# Designing an antibody Fv against a BON domain-containing protein

The target is a BON domain-containing protein from *Geodermatophilus obscurus*.

Target sequence: MSEMSTDRSPELGQYEIRLEGRLHSRWAAWFDGMSLTNESDGTTVLSGPVVDQAALHGLLQKVRDAGLPLISVAQVDPPRPMCPAPSLADPSTHTGRST

Starting Fv, numbered sequentially along each chain: VH: DVQLQESGPSLVKPSQTLSLTCSVTGDSISSNDWSWIRKFPGNRLEYMGYVLITGLKGYNPSLKSRISITRDTSKNQYYLDLNSVTTEDTATYYCANLNLEYWGQGTLVTVSA VL: DIVLTQSPATLSVTPGNSVSLSCRASQSSNGDLHWYQQKSHESPRLLIKANSIRASGIPSRFSGSGSGTDFTLSINSVETEDFGMYFCQQEDPDPDTFGGGTKLEIK

Predicted structure:
């Protein structure tokens, strides 16, 4: 932790990084914090949370070092505010939301 | 044309460290992934470990505390060190690329008092 | 570790006949299965990669098949240069493991 150790940026959310070719499962340790999945179409998908832009850039450098062609980088689920979920026992105040 | 050649001692005493060199020509060692394999008397093959282009290493758990694989990119060589050897480490040792498409000739190492 | 069991341990064949060599894995692996030939005083030679793909320079009489836990190397019309040891190998997960081998010998 450097000068900002007690104050953290919101995470960027979930990312998917797609590579052409199969990446051996031993590479999972190289991408700490990411799930590595070999797809039936012959591609490899790295998925997981990315905390900030510096982390994303570092992850892409590790991807380059793994040696497979990069197909895409996509943010899948941007961070959402956590909705408070208190126990509601009173249906008379029910807001009629369809979403 | 990628060529690999093992070199090192053919006789090592028990409890010593077995040290082997793989010399690579026709490819840069820093541009590929490399392995060590051994074959025991009786034709049993054992994968010993690897070093990836990134420097990431993996070792067979059967050897984990005794094995080290290192590289010297300036010499275009990579190395096997196996410490605390016993007669059960007598084998022919091969270097190879990670995909096991290119193999060295093999070097017989006998562990004997 | 994935254990690969090769059978038979020894296979005697008259040249010109066809044979099949079996490799059975203790569990499905994440990777592919590979086959190697090793003749006396030589290094192993890759024959079949990824279950069924012949390596460069390998004669068409060699073929591989199988998936999951059961794999087969077939040699159609065995030739005298084919005698030797045959090994299967799995490469994912770590560590790589080899089968115990099948010796193909002249009958």
């Amino acid at each position: 932790m450097s000068e900002m150790s007690t104050d953290r940026s919101p995470e960027l959310g979930q990312y998917e990084i797609r590579l052409e070719g199969r990446l051996h499962s031993r590479w999972a340790a190289w991408f700490d914090g990411m799930s590595l999945t070999n797809e039936s179409d012959g591609t490899t998908v790295l998925s997981g949370p990315v905390v900030d832009q510096a982390a994303l850039h570092g992850l892409l450098q590790k991807v380059r070092d793994a040696g497979l062609p990069l197909i895409s980088v996509a943010q899948v689920d941007p961070p959402r505010p956590m909705c408070p979920a208190p126990s509601l026992a009173d249906p008379s105040t029910h807001t009629g939301r369809s979403t | 044309d990628v060529q690999l050649q093992e070199s090192g001692p053919s006789l090592v005493k028990p409890s010593q460290t077995l040290s082997l060199t793989c010399s690579v020509t026709g490819d840069s060692i820093s541009s590929n992934d490399w392995s060590w394999i051994r074959k025991f008397p009786g034709n049993r093959l054992e994968y010993m470990g690897y070093v990836l282009i990134t420097g990431l290493k993996g070792y067979n758990p059967s050897l984990k505390s005794r094995i080290s694989i290192t590289r010297d990119t300036s010499k275009n060589q990579y190395y096997l060190d196996l410490n605390s050897v016993t007669t059960e480490d007598t084998a022919t040792y091969y270097c190879a690329n990670l995909n096991l498409e290119y193999w060295g000739q093999g070097t017989l190492v006998t562990v004997s008092a | 570790d994935i254990v690969l069991t090769q059978s038979p341990a020894t296979l005697s064949v008259t040249p010109g006949n066809s044979v099949s060599l079996s490799c059975r894995a203790s569990q499905s692996s994440n990777g592919d299965l590979h086959w190697y030939q090793q003749k006396s005083h030589e290094s192993p030679r890759l024959l079949i990669k990824a279950n069924s793909i012949r390596a460069s320079g390998i004669p068409s009489r060699f073929s591989g098949s199988g998936s999951g836990t059961d794999f087969t190397l077939s040699i159609n019309s065995v030739e005298t240069e084919d005698f030797g040891m045959y090994f299967c190998q799995q490469e994912d997960p770590d560590p790589d493991t080899f089968g115990g081998g099948t010796k193909l010998e002249i009958k």

All structures and binding outcomes described here are computed predictions rather than measurements.

## 1. Heavy Y50L and light P93A

With heavy Y50L and light P93A, predicted binding is weaker. In the starting design, heavy Y50 in CDR-H2 lies against and hydrogen-bonds to target R26, while light P93 in CDR-L3 only grazes target H24 and S25. Leucine offers neither ring nor hydroxyl, a plausible cost, but the variant cannot be placed reliably enough to check.

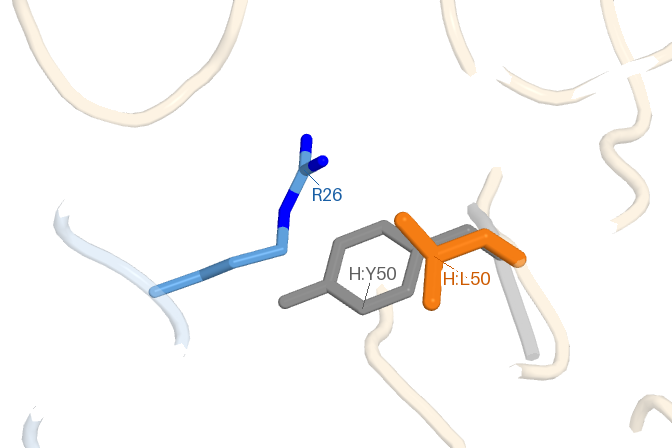
Heavy Y50L beside target R26, overlaid on the parent's pose, with the old side chain gray, the new one orange and the target blue. The close-ups each come from a single predicted structure, whose polar contacts are dashed; the discussion ignores those that don't recur across predictions.

## 2. Heavy Y50F and heavy T54S

Combining heavy Y50F with heavy T54S gives a poorer predicted binder. Phenylalanine lacks the hydroxyl available to target R26, and serine removes a methyl group where heavy T54 meets target W27, W30 and D65. Either loss could matter, and the variant's pose is uncertain.

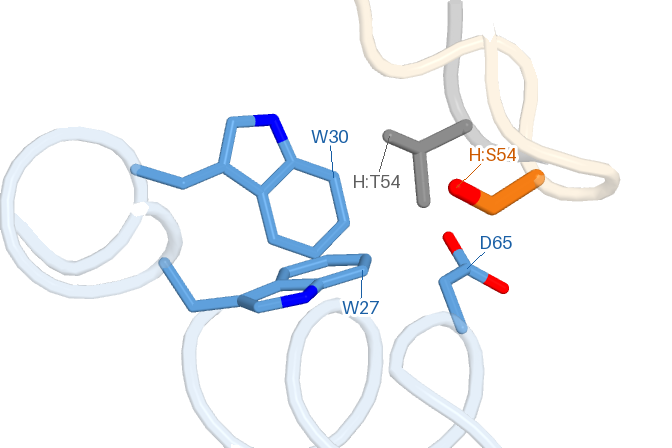
Heavy T54S with target W27, W30 and D65.

## 3. Heavy I53K and light P95I

Heavy I53K and light P95I improve the modelled interface. Heavy I53 only brushes target D65, whereas lysine rests against target W27 and hydrogen-bonds to the backbone of target A66, as suits a long aliphatic stem with a polar tip. Light position 95, previously without stable contact, now grazes target R26.

The pose also moves. Heavy D33 gains packing and a hydrogen bond with target W27, and heavy Y47 meets target R26. Heavy Y50 loses its hydrogen bond to that arginine, heavy L52 its packing there, and light E91 its backbone bond to target H24. This variant becomes the parent.

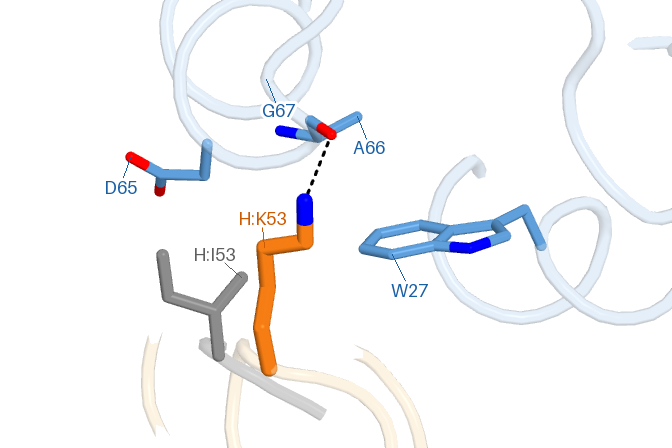
Heavy I53K with target W27, D65, A66 and G67.

## 4. Heavy K53I and light S29T

Computed binding goes down with heavy K53I and light S29T. The restored isoleucine lies against target W27 but cannot hydrogen-bond to the backbone of target A66. Light position 29 in CDR-L1 makes no lasting contact in either form, so losing the lysine is the likelier cause.

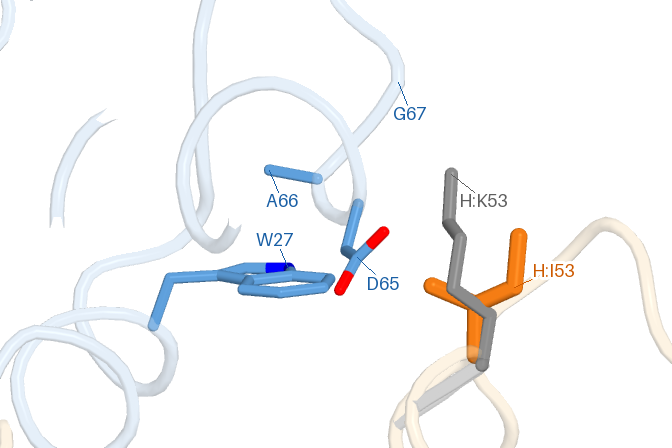
Heavy K53I with target W27, D65, A66 and G67.

## 5. Heavy Y50S and heavy L98F

The pairing of heavy Y50S and heavy L98F is predicted to be damaging. In CDR-H3, phenylalanine extends the leucine's contact with target H24 to R26 and W27, but serine scarcely reaches target R26. Heavy D33 and K53 also lose their hold on target W27. The added ring apparently does not make up for these losses.

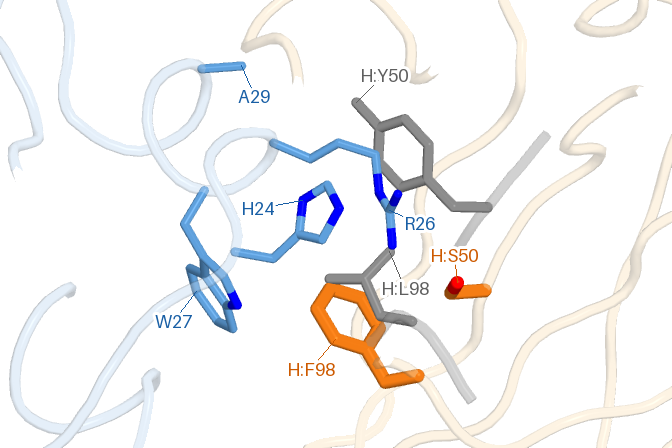
Heavy L98F and Y50S with target H24, R26, W27 and A29.

## 6. Light G31L and light P93E

Light G31L and light P93E leave predicted binding essentially unchanged. Glancing contacts become closer ones, with the leucine against target S25 and the glutamate against target A28. These positions seem to accommodate larger side chains without clear benefit, and the parent is retained.

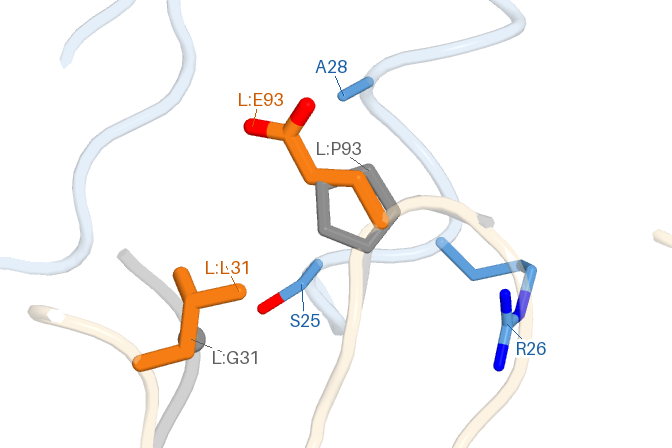
Light P93E and G31L with target S25, R26 and A28.

## 7. Heavy L52N and light D92Y

The modelled interface deteriorates sharply with heavy L52N and light D92Y. In the parent, heavy L52 covers target W27 and the backbone of light D92 hydrogen-bonds to target R26. Asparagine is a less hydrophobic partner for tryptophan, and tyrosine may crowd CDR-L3, but no dependable pose supports either explanation.

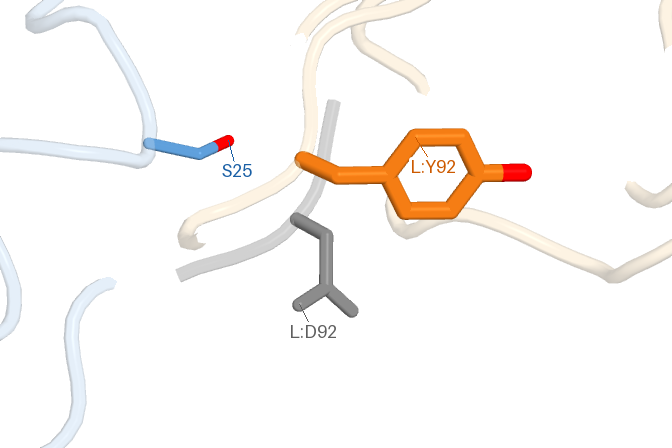
Light D92Y with target S25.

## 8. Light D32L and light E91T

Light D32L with light E91T yields a much poorer predicted binder. Both original carboxylates form salt bridges with target R22, and light E91 also contacts target H24 and hydrogen-bonds to the side chain and backbone of target S25. The new pose is unresolved, but removing both acidic partners of R22 is a likely cause.

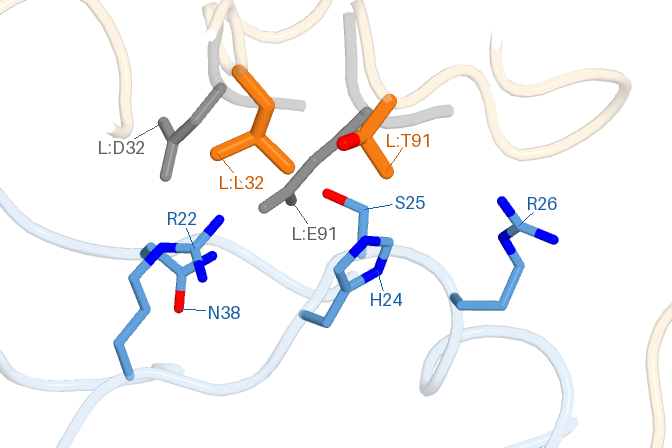
Light E91T and D32L, overlaid on the parent's pose, with target R22, H24, S25, R26 and N38.

## 9. Heavy L52N and heavy L98F

Predicted binding weakens when heavy L52N accompanies heavy L98F. The parent's leucines sit against target W27 and H24, respectively. One replacement is polar and the other bulkier, so both could disturb the fit, although the variant has no well-defined pose to inspect.

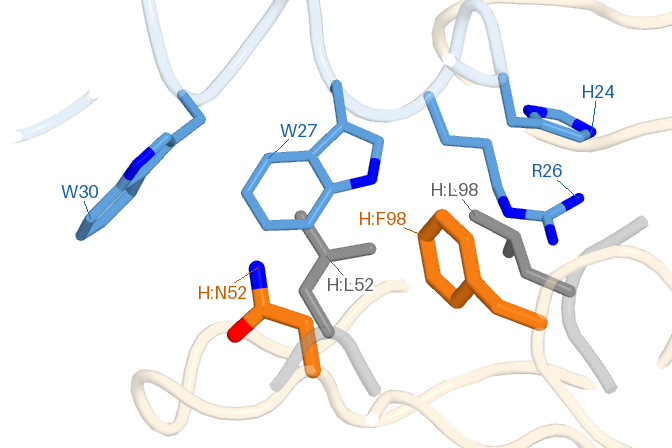
Heavy L98F and L52N with target H24, R26, W27 and W30.

## 10. Heavy Y50E and heavy L98F

Heavy Y50E and heavy L98F send computed binding down steeply, and the pose is again uncertain. Glutamate complements the charge of target R26 but lacks the flat surface that tyrosine presents to it. The accompanying phenylalanine, replacing the leucine beside target H24, may share responsibility.

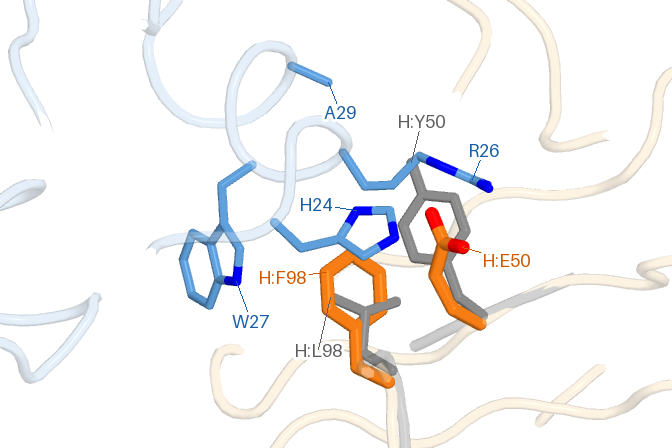
Heavy L98F and Y50E, overlaid on the parent's pose, with target H24, R26, W27 and A29.

## 11. Heavy L56F and light D94T

Together, heavy L56F and light D94T are predicted to be advantageous. Phenylalanine keeps the leucine's contacts with target A29 and W30, perhaps covering this hydrophobic helical surface more fully. Threonine preserves the backbone hydrogen bond to target R26. Heavy Y50 gains a bond to that arginine's backbone, while light P93 bonds to the arginine through its own backbone and settles against target A28. Both mutations are carried forward.

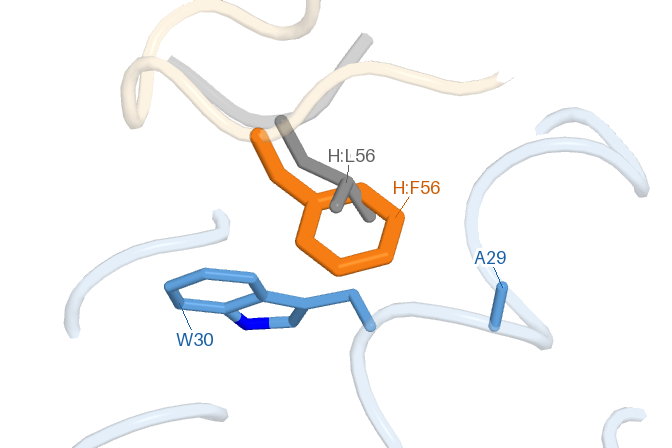
Heavy L56F with target A29 and W30.

## 12. Heavy L100Y and light D92G

Predicted binding is much stronger with heavy L100Y and light D92G. The tyrosine in CDR-H3 only skims target H24, where leucine had no stable contact, and glycine keeps the backbone bond to target R26.

Most changes occur elsewhere. Heavy L52 reaches target W30, light D32 hydrogen-bonds to target N38, and the backbone of light I95 bonds to target R26, although light P93 leaves target A28. Glycine may let CDR-L3 settle around the arginine, but its contribution cannot be separated from the tyrosine's. This is the new parent.

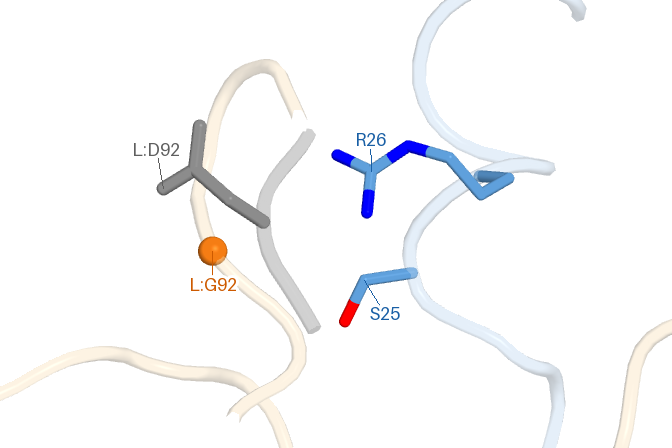
Light D92G with target S25 and R26.

## 13. Heavy T54Y and light A50W

Introducing heavy T54Y and light A50W lowers computed binding. The tyrosine keeps contact with target W27 and W30 and adds packing and a hydrogen bond at the backbone-exposing D65. In CDR-L2, tryptophan extends the alanine's contact with target R22 to N38, and heavy L98 gains a backbone bond to target H24.

However, light D32 loses its salt bridge with target R22 and its hydrogen bond to N38, while heavy K53 leaves target W27. The larger side chains may displace more useful interactions than they supply.

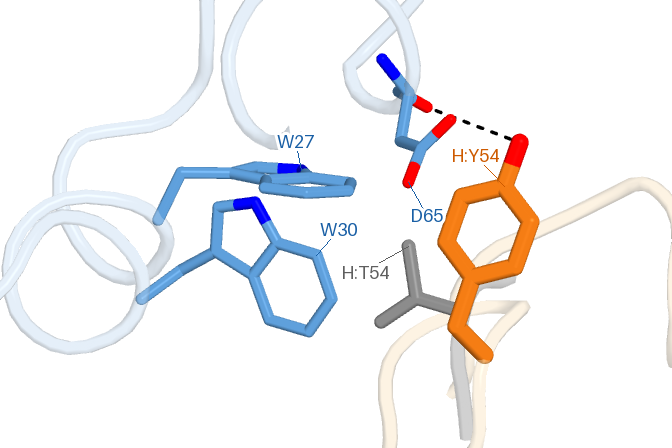
Heavy T54Y with target W27, W30 and D65.

## 14. Light T94E and light I95A

Light T94E and light I95A are predicted to be tolerated, with no clear change. Alanine retains the backbone bond to target R26, whereas glutamate loses it and forms no salt bridge in exchange. Side-chain identity appears to matter little here, and the parent stands.

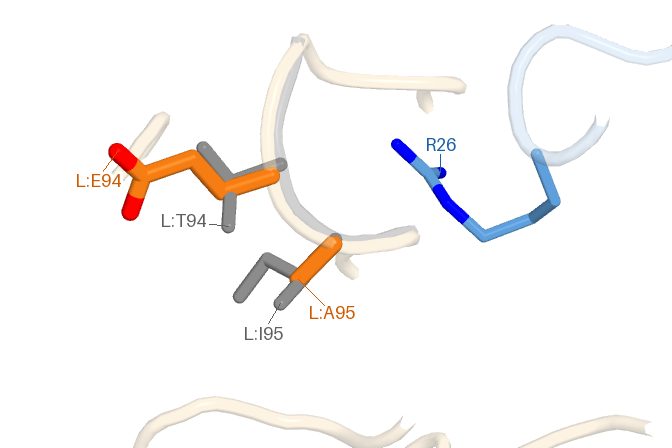
Light I95A and T94E with target R26.

## 15. Heavy T54I and heavy F56L

With heavy T54I and heavy F56L, the modelled interface deteriorates markedly. Isoleucine adds target D65 to the threonine's contacts with W27 and W30, and heavy K53 regains its bond to the backbone of target A66. Yet leucine at heavy 56 retains target A29 while losing W30. Heavy L52 also leaves that tryptophan, and heavy Y50 and light I95 lose their hydrogen bonds with target R26. Reduced coverage of W30 may loosen the wider interface, though neither mutation is isolated.

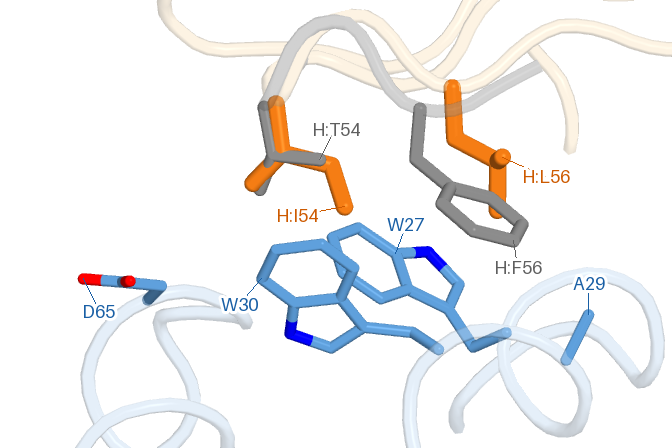
Heavy T54I and F56L with target W27, A29, W30 and D65.

## What the target wants from a binder

The best design is variant 12, which carries heavy I53K, L56F and L100Y with light D92G, D94T and P95I. It has a confidently modelled interface and is a far better predicted binder than the starting Fv.

Final sequence: VH: DVQLQESGPSLVKPSQTLSLTCSVTGDSISSNDWSWIRKFPGNRLEYMGYVLKTGFKGYNPSLKSRISITRDTSKNQYYLDLNSVTTEDTATYYCANLNYEYWGQGTLVTVSA VL: DIVLTQSPATLSVTPGNSVSLSCRASQSSNGDLHWYQQKSHESPRLLIKANSIRASGIPSRFSGSGSGTDFTLSINSVETEDFGMYFCQQEGPTIDTFGGGTKLEIK

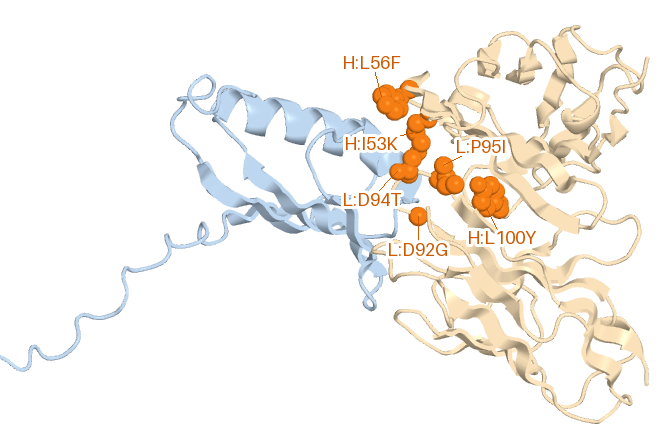
The final complex, with the target pale blue, the binder pale orange and side chains that differ from the start as orange spheres.

The predictions favor enclosing target R26, with heavy Y47, Y50 and L98 against it, a salt bridge from light D96, and hydrogen bonds from the backbone of light residues 92 to 95. Glycine suits light 92, while light 93 to 95 accept varied side chains. Heavy Y100 accompanies the largest gain despite making little contact.

On the helical patch of target W27, A29 and W30, they favor hydrophobic leucine at heavy 52, long-stemmed lysine at 53, compact threonine at 54 and aromatic phenylalanine at 56, with heavy D33 hydrogen-bonding to W27. On the polar side, they favor acids: light D32 for target R22 and N38, and light E91 for target S25.

The predictions disfavor replacing heavy Y50 or T54, making heavy 52 polar, removing the light-chain acids at 32 and 91, and adding bulk at heavy 98 or light 50. Because every variant pairs its mutations, these preferences for individual positions remain inferences.